# Nanobody variants against a Fusarium CFEM domain-containing protein

The target is a CFEM domain-containing protein from Fusarium: MKVSAFLSSVAVTLASIGSANAATPLCAITCFTAVMNHEAAKTCTEANMFLCMCKIKALTLAYRDCACSSCLTPQSKLDAIATGKDICNQYQAPVAWLPDTCPA

The starting binder is a nanobody (VHH): EVQLVESGGGLVQPGGSLTLSCAASGSDFSFLNIAWYRQAPGKKRELVAEIFNTLHADYMDSVKGRFTISRDNAKNSVYLQMNSLRAEDTAVYYCAAIDVRNIPNAELHWGQGTLVTVSS

Co-folded model of the target and the binder:
Amino acid sequence: MKVSAFLSSVAVTLASIGSANAATPLCAITCFTAVMNHEAAKTCTEANMFLCMCKIKALTLAYRDCACSSCLTPQSKLDAIATGKDICNQYQAPVAWLPDTCPA
Amino acid sequence: EVQLVESGGGLVQPGGSLTLSCAASGSDFSFLNIAWYRQAPGKKRELVAEIFNTLHADYMDSVKGRFTISRDNAKNSVYLQMNSLRAEDTAVYYCAAIDVRNIPNAELHWGQGTLVTVSS
């Protein structure tokens, strides 16, 4: 006995991927720019500079250090680090080794 | 493309007040997160205050209680009210913005700056 009607195609509606990220502080963007001027950025061979930040540990650490020194509040420091980690996840180069918080 | 124009800088005595203005054009203002930065001669540009498109505001510690950031969406403008000014507040003040919908581009839009001098 063959039952040929069990497969239903579910149309997957692409939900809007970008919920507005109102928590991303401007210091995160400033810190990414500063990282691209870091000496270690000269070794970047990626066309996507975000990917270099994720793959070059010196740049990843420089980004976190910048967020911790230049973001205004403890929460904005956490949000900036999370933004950097989310970008790296999007490029499938996660930096789980990077602490979520600033050094004490 | 977002364009930002600062105004309101000038010479003021210690203890005085100034209001800086940042007029934005070229994007839907309601989606902008906007901040004031300042740069004194020989120093790095530093974040002073930030106002989110949700109207939440954050301040650096040394200006908290003296400076107030606000926005007027009808006028496409952000303001920095600076009270109890001190000599160390002397700097070129820049407004900066990002459209919250454009985070993957990772660039801030900057104004040309307005000079604030606090001097007797």
């Amino acid at each position: 006995m063959k039952v040929s009607a069990f497969l239903s195609s579910v149309a997957v509606t692409l939900a809007s991927i970008g919920s507005a990220n109102a928590a991303t502080p401007l210091c995160a963007i400033t810190c990414f720019t500063a990282v691209m001027n870091h000496e270690a950025a000269k070794t970047c061979t990626e066309a996507n500079m975000f990917l270099c930040m994720c793959k070059i540990k010196a740049l990843t650490l420089a980004y976190r250090d910048c967020a911790c020194s230049s973001c205004l509040t403890p929460q904005s420091k956490l949000d900036a680090i999370a933004t950097g980690k989310d970008i790296c996840n999007q490029y499938q180069a996660p930096v789980a080794w990077l602490p979520d918080t600033c050094p004490a | 493309e977002v364009q930002l124009v600062e105004s309101g800088g000038g010479l003021v005595q210690p203890g005085g007040s100034l209001t800086l203005s940042c007029a934005a054009s070229g994007s839907d203002f309601s989606f902008l997160n906007i901040a004031w930065y300042r740069q004194a001669p020989g120093k790095k540009r530093e974040l002073v205050a930030e106002i989110f498109n949700t109207l939440h505001a954050d301040y650096m510690d040394s200006v908290k209680g003296r400076f107030t950031i606000s926005r007027d969406n009808a006028k496409n403008s952000v303001y920095l009210q600076m009270n109890s000014l001190r000599a160390e507040d002397t700097a070129v003040y820049y407004c900066a913005a990002i459209d919250v919908r454009n985070i993957p581009n990772a660039e801030l839009h900057w104004g040309q700056g307005t000079l604030v001098t606090v001097s007797s």

Residues are numbered sequentially along each chain, not by an antibody scheme. Every structure and outcome here is computed, and no binding has been measured.

The site centers on the target's Ala23 to Thr30, where a loop runs into a helix, and includes a second loop carrying Leu72 and Thr73. The nanobody meets this largely nonpolar surface mainly with its CDR2 and CDR3 loops, while its framework residue Leu47 rests against target Leu72. Each step makes one replacement in the working design, the best variant so far, and is compared with it.

## Step 1: E50M

E50M, in CDR2, ranks worse and is dropped. Glu50 lies against target Pro25 and Leu26 and hydrogen-bonds to the Leu26 backbone, whereas the methionine variant has no reliable predicted placement. Methionine has similar reach but lacks the carboxylate, so the missing hydrogen bond is a likely cause.

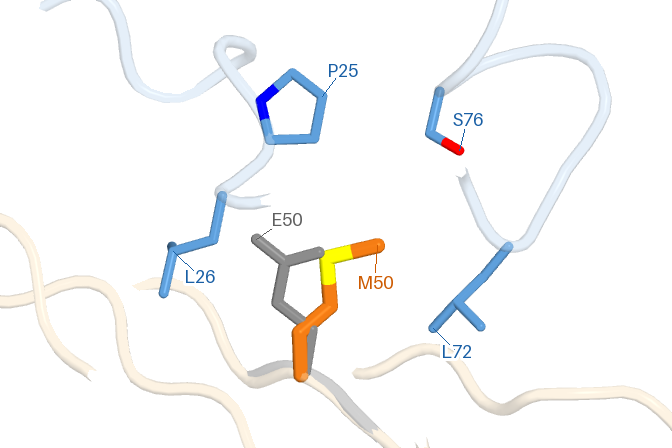
E50M beside target Pro25 and Leu26, with the old side chain gray, the new one orange and target residues blue. In every panel, a dashed line is a polar contact in that particular model; only those that persist from model to model count as bonds in the text.

## Step 2: A57I

With A57I, also in CDR2, the design ranks about the same, and Ala57 stays. Neither side chain keeps contact with the target, so the added nonpolar bulk apparently has nothing to cover.

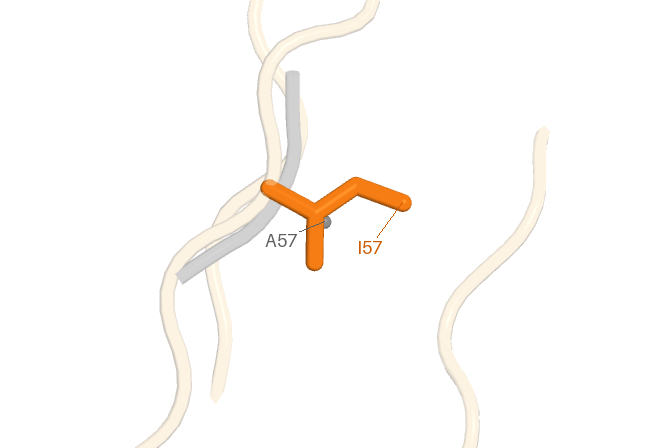
A57I, with no target residue near enough to draw.

## Step 3: L108I

The CDR3 replacement L108I ranks better and enters the working design. Leu108 touches Leu26, Ile29 and Thr30 on the target helix, while Ile108 keeps Ile29 and Thr30 only. Isoleucine branches closer to the backbone and may fit the helix surface more comfortably, though the contacts alone do not explain the gain.

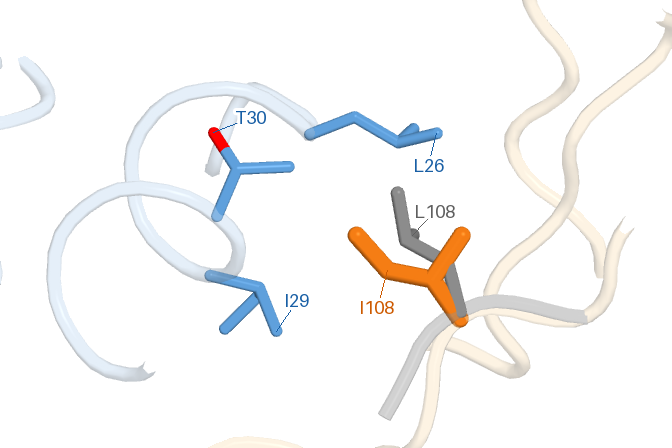
L108I next to target Leu26, Ile29 and Thr30.

## Step 4: D58S

D58S ranks far worse, so CDR2 keeps Asp58. The aspartate sits against the target's Leu72 and Thr73, and with serine the modelled complex becomes uncertain. A shorter, uncharged side chain may be unable to support this second target loop.

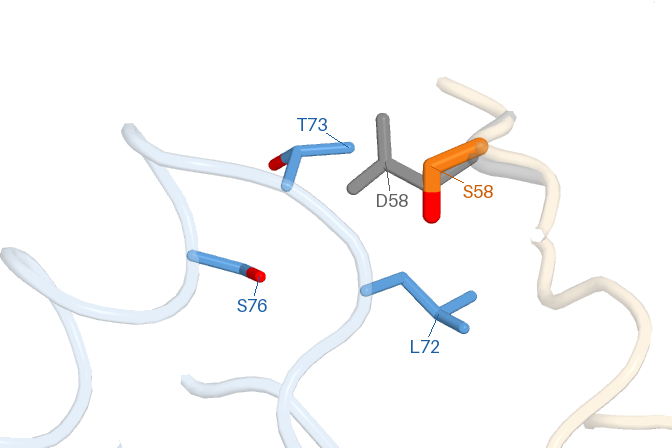
D58S near target Leu72, Thr73 and Ser76.

## Step 5: N33H

In CDR1, N33H ranks far worse and is set aside. Asn33 hydrogen-bonds to the backbone of target Thr24, but the histidine variant finds no dependable docking. Histidine can also form hydrogen bonds, which suggests that its ring is too bulky or presents its polar atoms at an unsuitable angle.

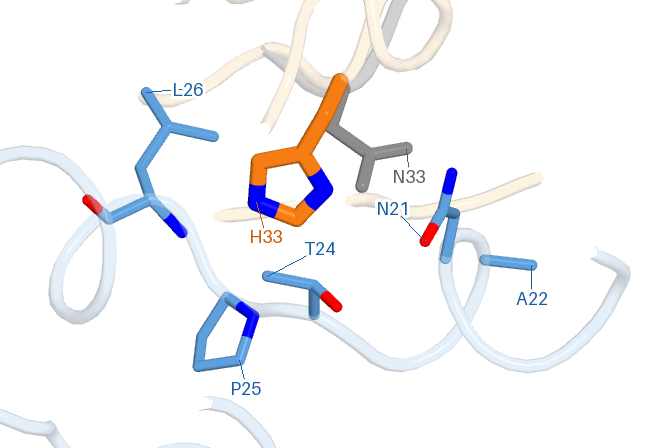
N33H with target Ala22, Thr24 and Leu26.

## Step 6: N33L

N33L ranks far worse than the working design, which is unchanged. Leucine is close to asparagine in size but cannot make the bond to the target's Thr24 backbone, and the binder's position is left in doubt. Filling the space is probably insufficient beside a backbone group that needs a polar partner.

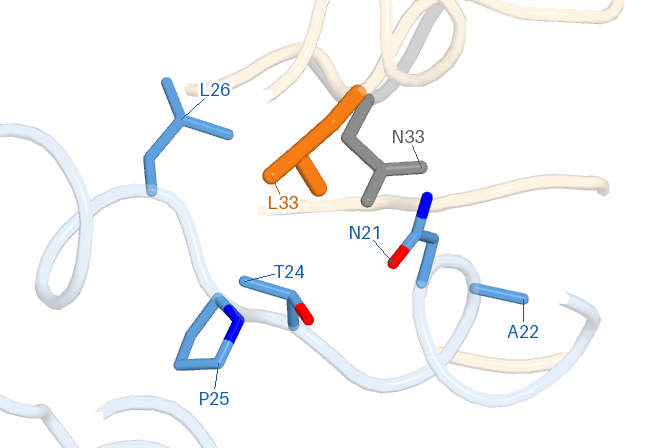
N33L alongside target Ala22, Thr24 and Pro25.

## Step 7: F52P

The F52P variant ranks far worse and is discarded. In CDR2, Phe52 covers target Ala23 and Pro25, and no convincing complex emerges with proline in its place. Aromatic rings pair well with proline rings such as the target's. The replacement removes that broad face and may also distort the CDR2 backbone.

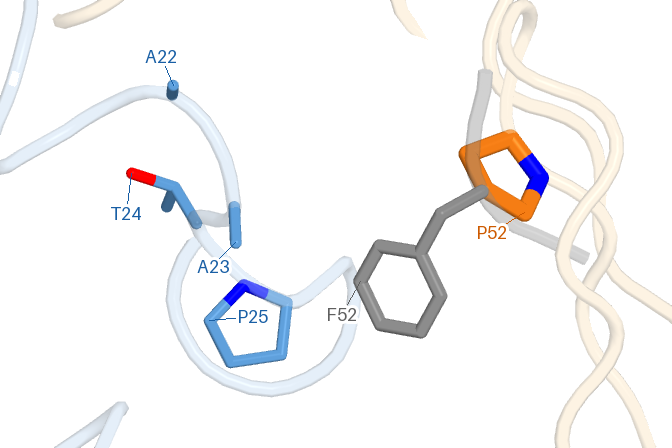
F52P facing the target stretch from Ala22 to Pro25.

## Step 8: N102I

N102I leaves the ranking essentially unchanged and is not carried forward. Neither asparagine nor isoleucine at this CDR3 position engages the target consistently, which may be why the change in polarity matters so little.

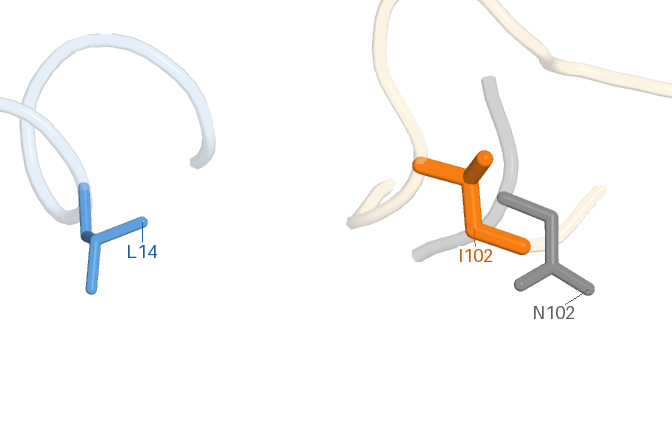
N102I with target Leu14.

## Step 9: I103F

With I103F the design ranks worse, and CDR3 retains Ile103. The isoleucine rests on target Thr24, while the phenylalanine variant cannot be placed with confidence. Both are hydrophobic, so shape is the likelier problem: a wide, flat ring may not fit where a compact branched chain does.

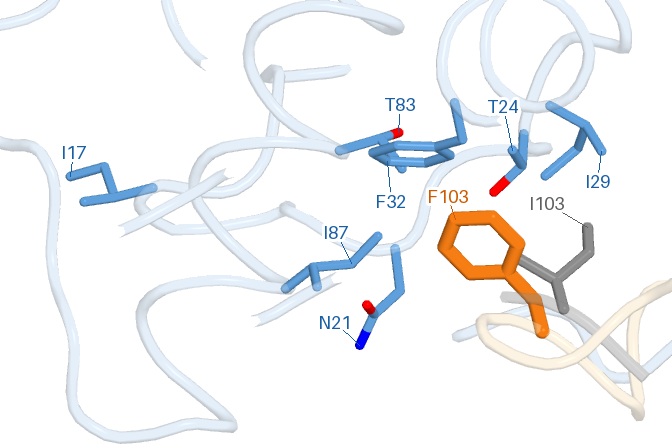
I103F among target Asn21, Thr24, Ile29 and Ile87.

## Step 10: N33Y

N33Y ranks far worse, leaving Asn33 in place. Where the asparagine bonds to the target's Thr24 backbone, tyrosine yields no trustworthy arrangement of the two chains. Its hydroxyl lies at the far end of a large ring, probably too far out to stand in for the amide.

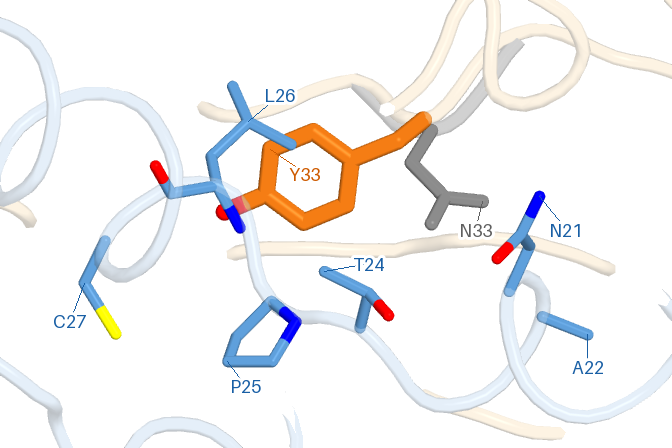
N33Y beside target Asn21, Thr24, Leu26 and Cys27.

## Step 11: N105R

N105R, in CDR3, ranks about level with the working design and is not adopted. Asparagine and arginine both merely graze target Phe50. Extra length and a positive charge seem to add nothing against that aromatic side chain.

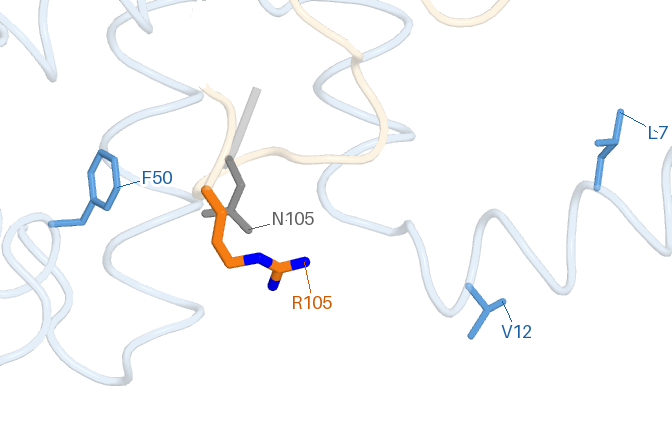
N105R with target Leu7, Val12 and Phe50.

## Step 12: A96V

At the base of CDR3, A96V ranks far worse and is rejected. Ala96 makes only glancing contact with target Leu26, yet valine leaves the docking unresolved. There may be no room for its extra methyl groups, either against the target or within the nanobody.

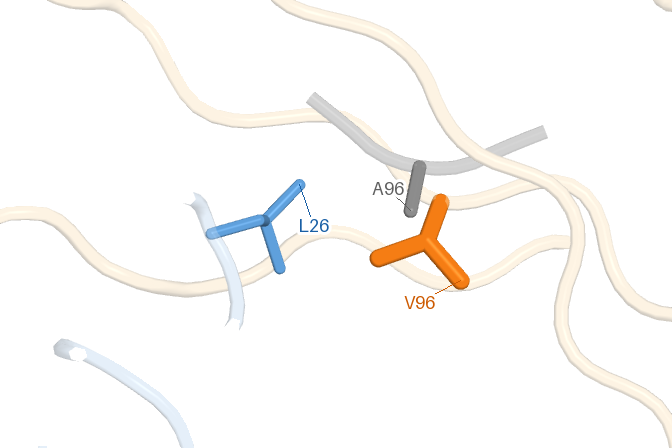
A96V next to target Leu26.

## Step 13: A96R

The design ranks far worse with A96R, so Ala96 remains. The alanine's light touch on target Leu26 gives way to an unreliable model of the complex. Arginine brings both bulk and charge near a nonpolar residue, but since neutral valine also fares badly, crowding is the simpler inference.

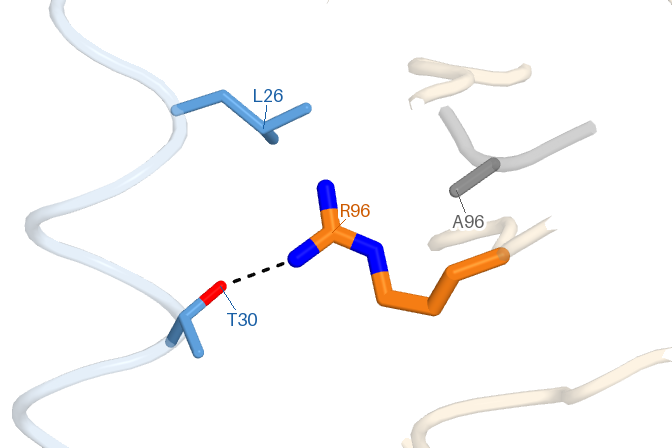
A96R near target Leu26 and Thr30.

## Step 14: H56R

H56R, in CDR2, ranks far better and joins L108I in the working design. His56 has no lasting contact with the target, whereas Arg56 lies against target Gln75 and forms a salt bridge with target Asp79. Arginine is longer than histidine and reliably positive, which probably lets it reach this acidic residue and add an anchor beside the nonpolar center of the site.

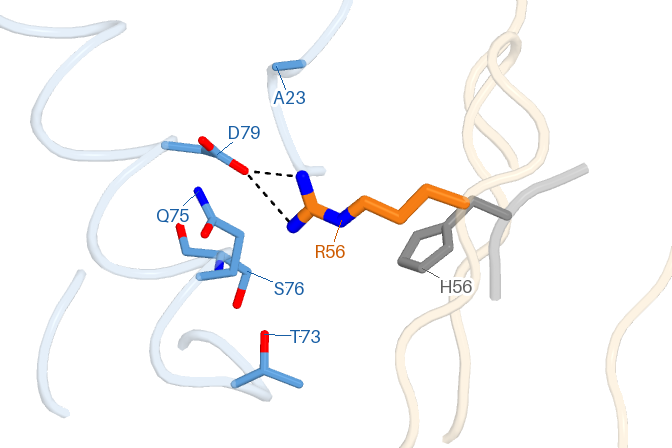
H56R with target Gln75, Ser76 and Asp79.

## Step 15: N33S

N33S ranks far worse and is not kept. In the current working design, Asn33 hydrogen-bonds to the backbone of target Ala22 and Thr24, while Ser33 only brushes target Thr24 and Leu26. Binder Phe52 gains contact with target Thr24, but CDR3 loosens: its Val100 loses a backbone hydrogen bond to target Asn21 and contact with target Ala22, and its Ile103 no longer rests on that same Asn21. Serine is polar but seems too short, so all the variants at this position point to a need for asparagine's particular reach and bonding geometry.

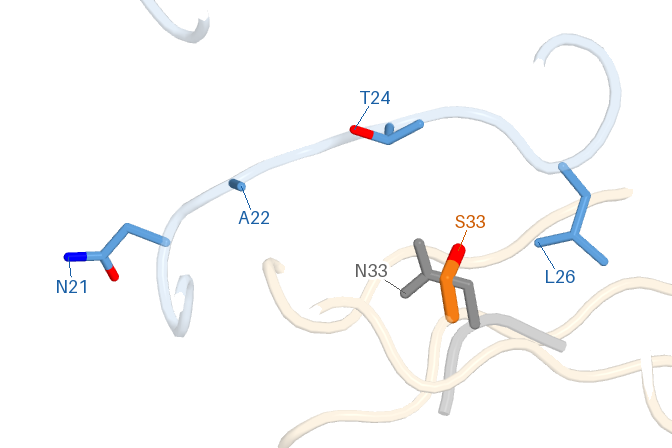
N33S beside target Asn21, Ala22, Thr24 and Leu26.

## Step 16: R56L

The R56L variant ranks far worse, and Arg56 stays. Leucine cannot reproduce the salt bridge to target Asp79, and the binder no longer settles into a credible position. This supports a role for the charge, although the earlier His56 designs dock without that bridge, so leucine may carry a penalty of its own.

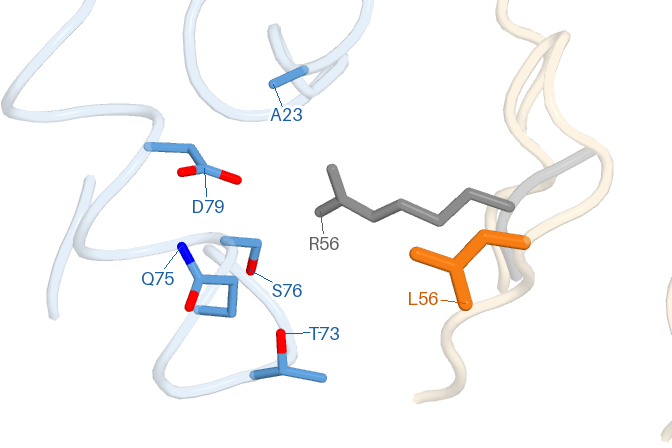
R56L near target Gln75, Ser76 and Asp79.

## Step 17: N105P

N105P ranks better and is carried forward. Asn105 only skims target Phe50, but Pro105 sits against it. Other contacts appear too: binder Ala35 with target Leu26, binder Ile98 with target Thr24, and binder Ala106 with target Ile29. Proline offers a nonpolar ring and restricts the backbone, so it may both suit Phe50 and hold CDR3 in a closer-fitting shape.

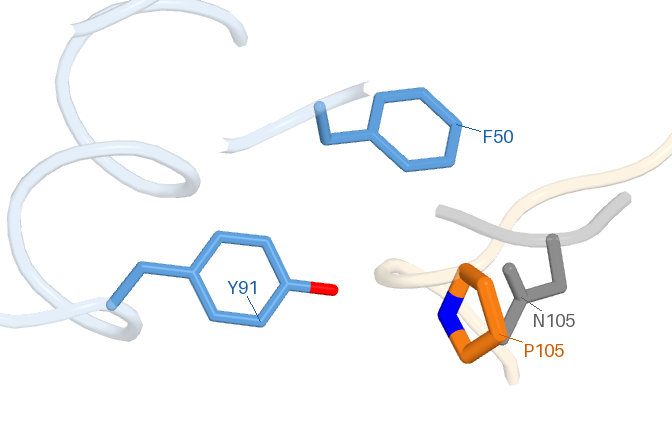
N105P with target Phe50 and Tyr91.

## H56R+N105P+L108I

The best design overall carries H56R+N105P+L108I, ranks far better than the start and has a confidently predicted interface.

Its sequence is: EVQLVESGGGLVQPGGSLTLSCAASGSDFSFLNIAWYRQAPGKKRELVAEIFNTLRADYMDSVKGRFTISRDNAKNSVYLQMNSLRAEDTAVYYCAAIDVRNIPPAEIHWGQGTLVTVSS

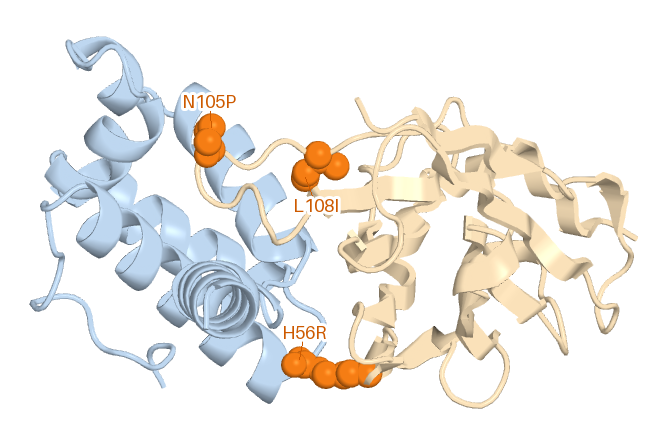
The whole complex, with the target pale blue, the binder pale orange and the H56R+N105P+L108I side chains as orange spheres.

## What this target wants from a binder

The predictions favor precisely placed polar groups against the target's backbone, surrounded by nonpolar contacts. Binder Asn33 bonds to target Ala22 and Thr24, and binder Glu50 to target Leu26. Around them, the binder's aromatic Phe52 covers target Ala23 and Pro25, and its branched Ile98 and Ile108 together cover target Thr24, Leu26, Ile29 and Thr30.

On one flank, the models favor a long, positive side chain at binder position 56 for target Asp79, with binder Leu47 and Asp58 against the target's Leu72 loop. On the other, they favor compact nonpolar residues in CDR3: Val100 and Ile103 by target Asn21, Pro104 against target Ile87, Gln90 and Tyr91, and Pro105 on target Phe50. The roles of binder Leu47, Ile98, Val100 and Pro104 rest on modelled contacts alone, as none is varied.

The predictions argue against replacing the binder's Asn33, enlarging Ala96, putting phenylalanine at 103 or proline at 52, or exchanging the charged residues at 50, 56 and 58 for neutral ones. Binder positions 57 and 102 tolerate isoleucine but gain nothing from it.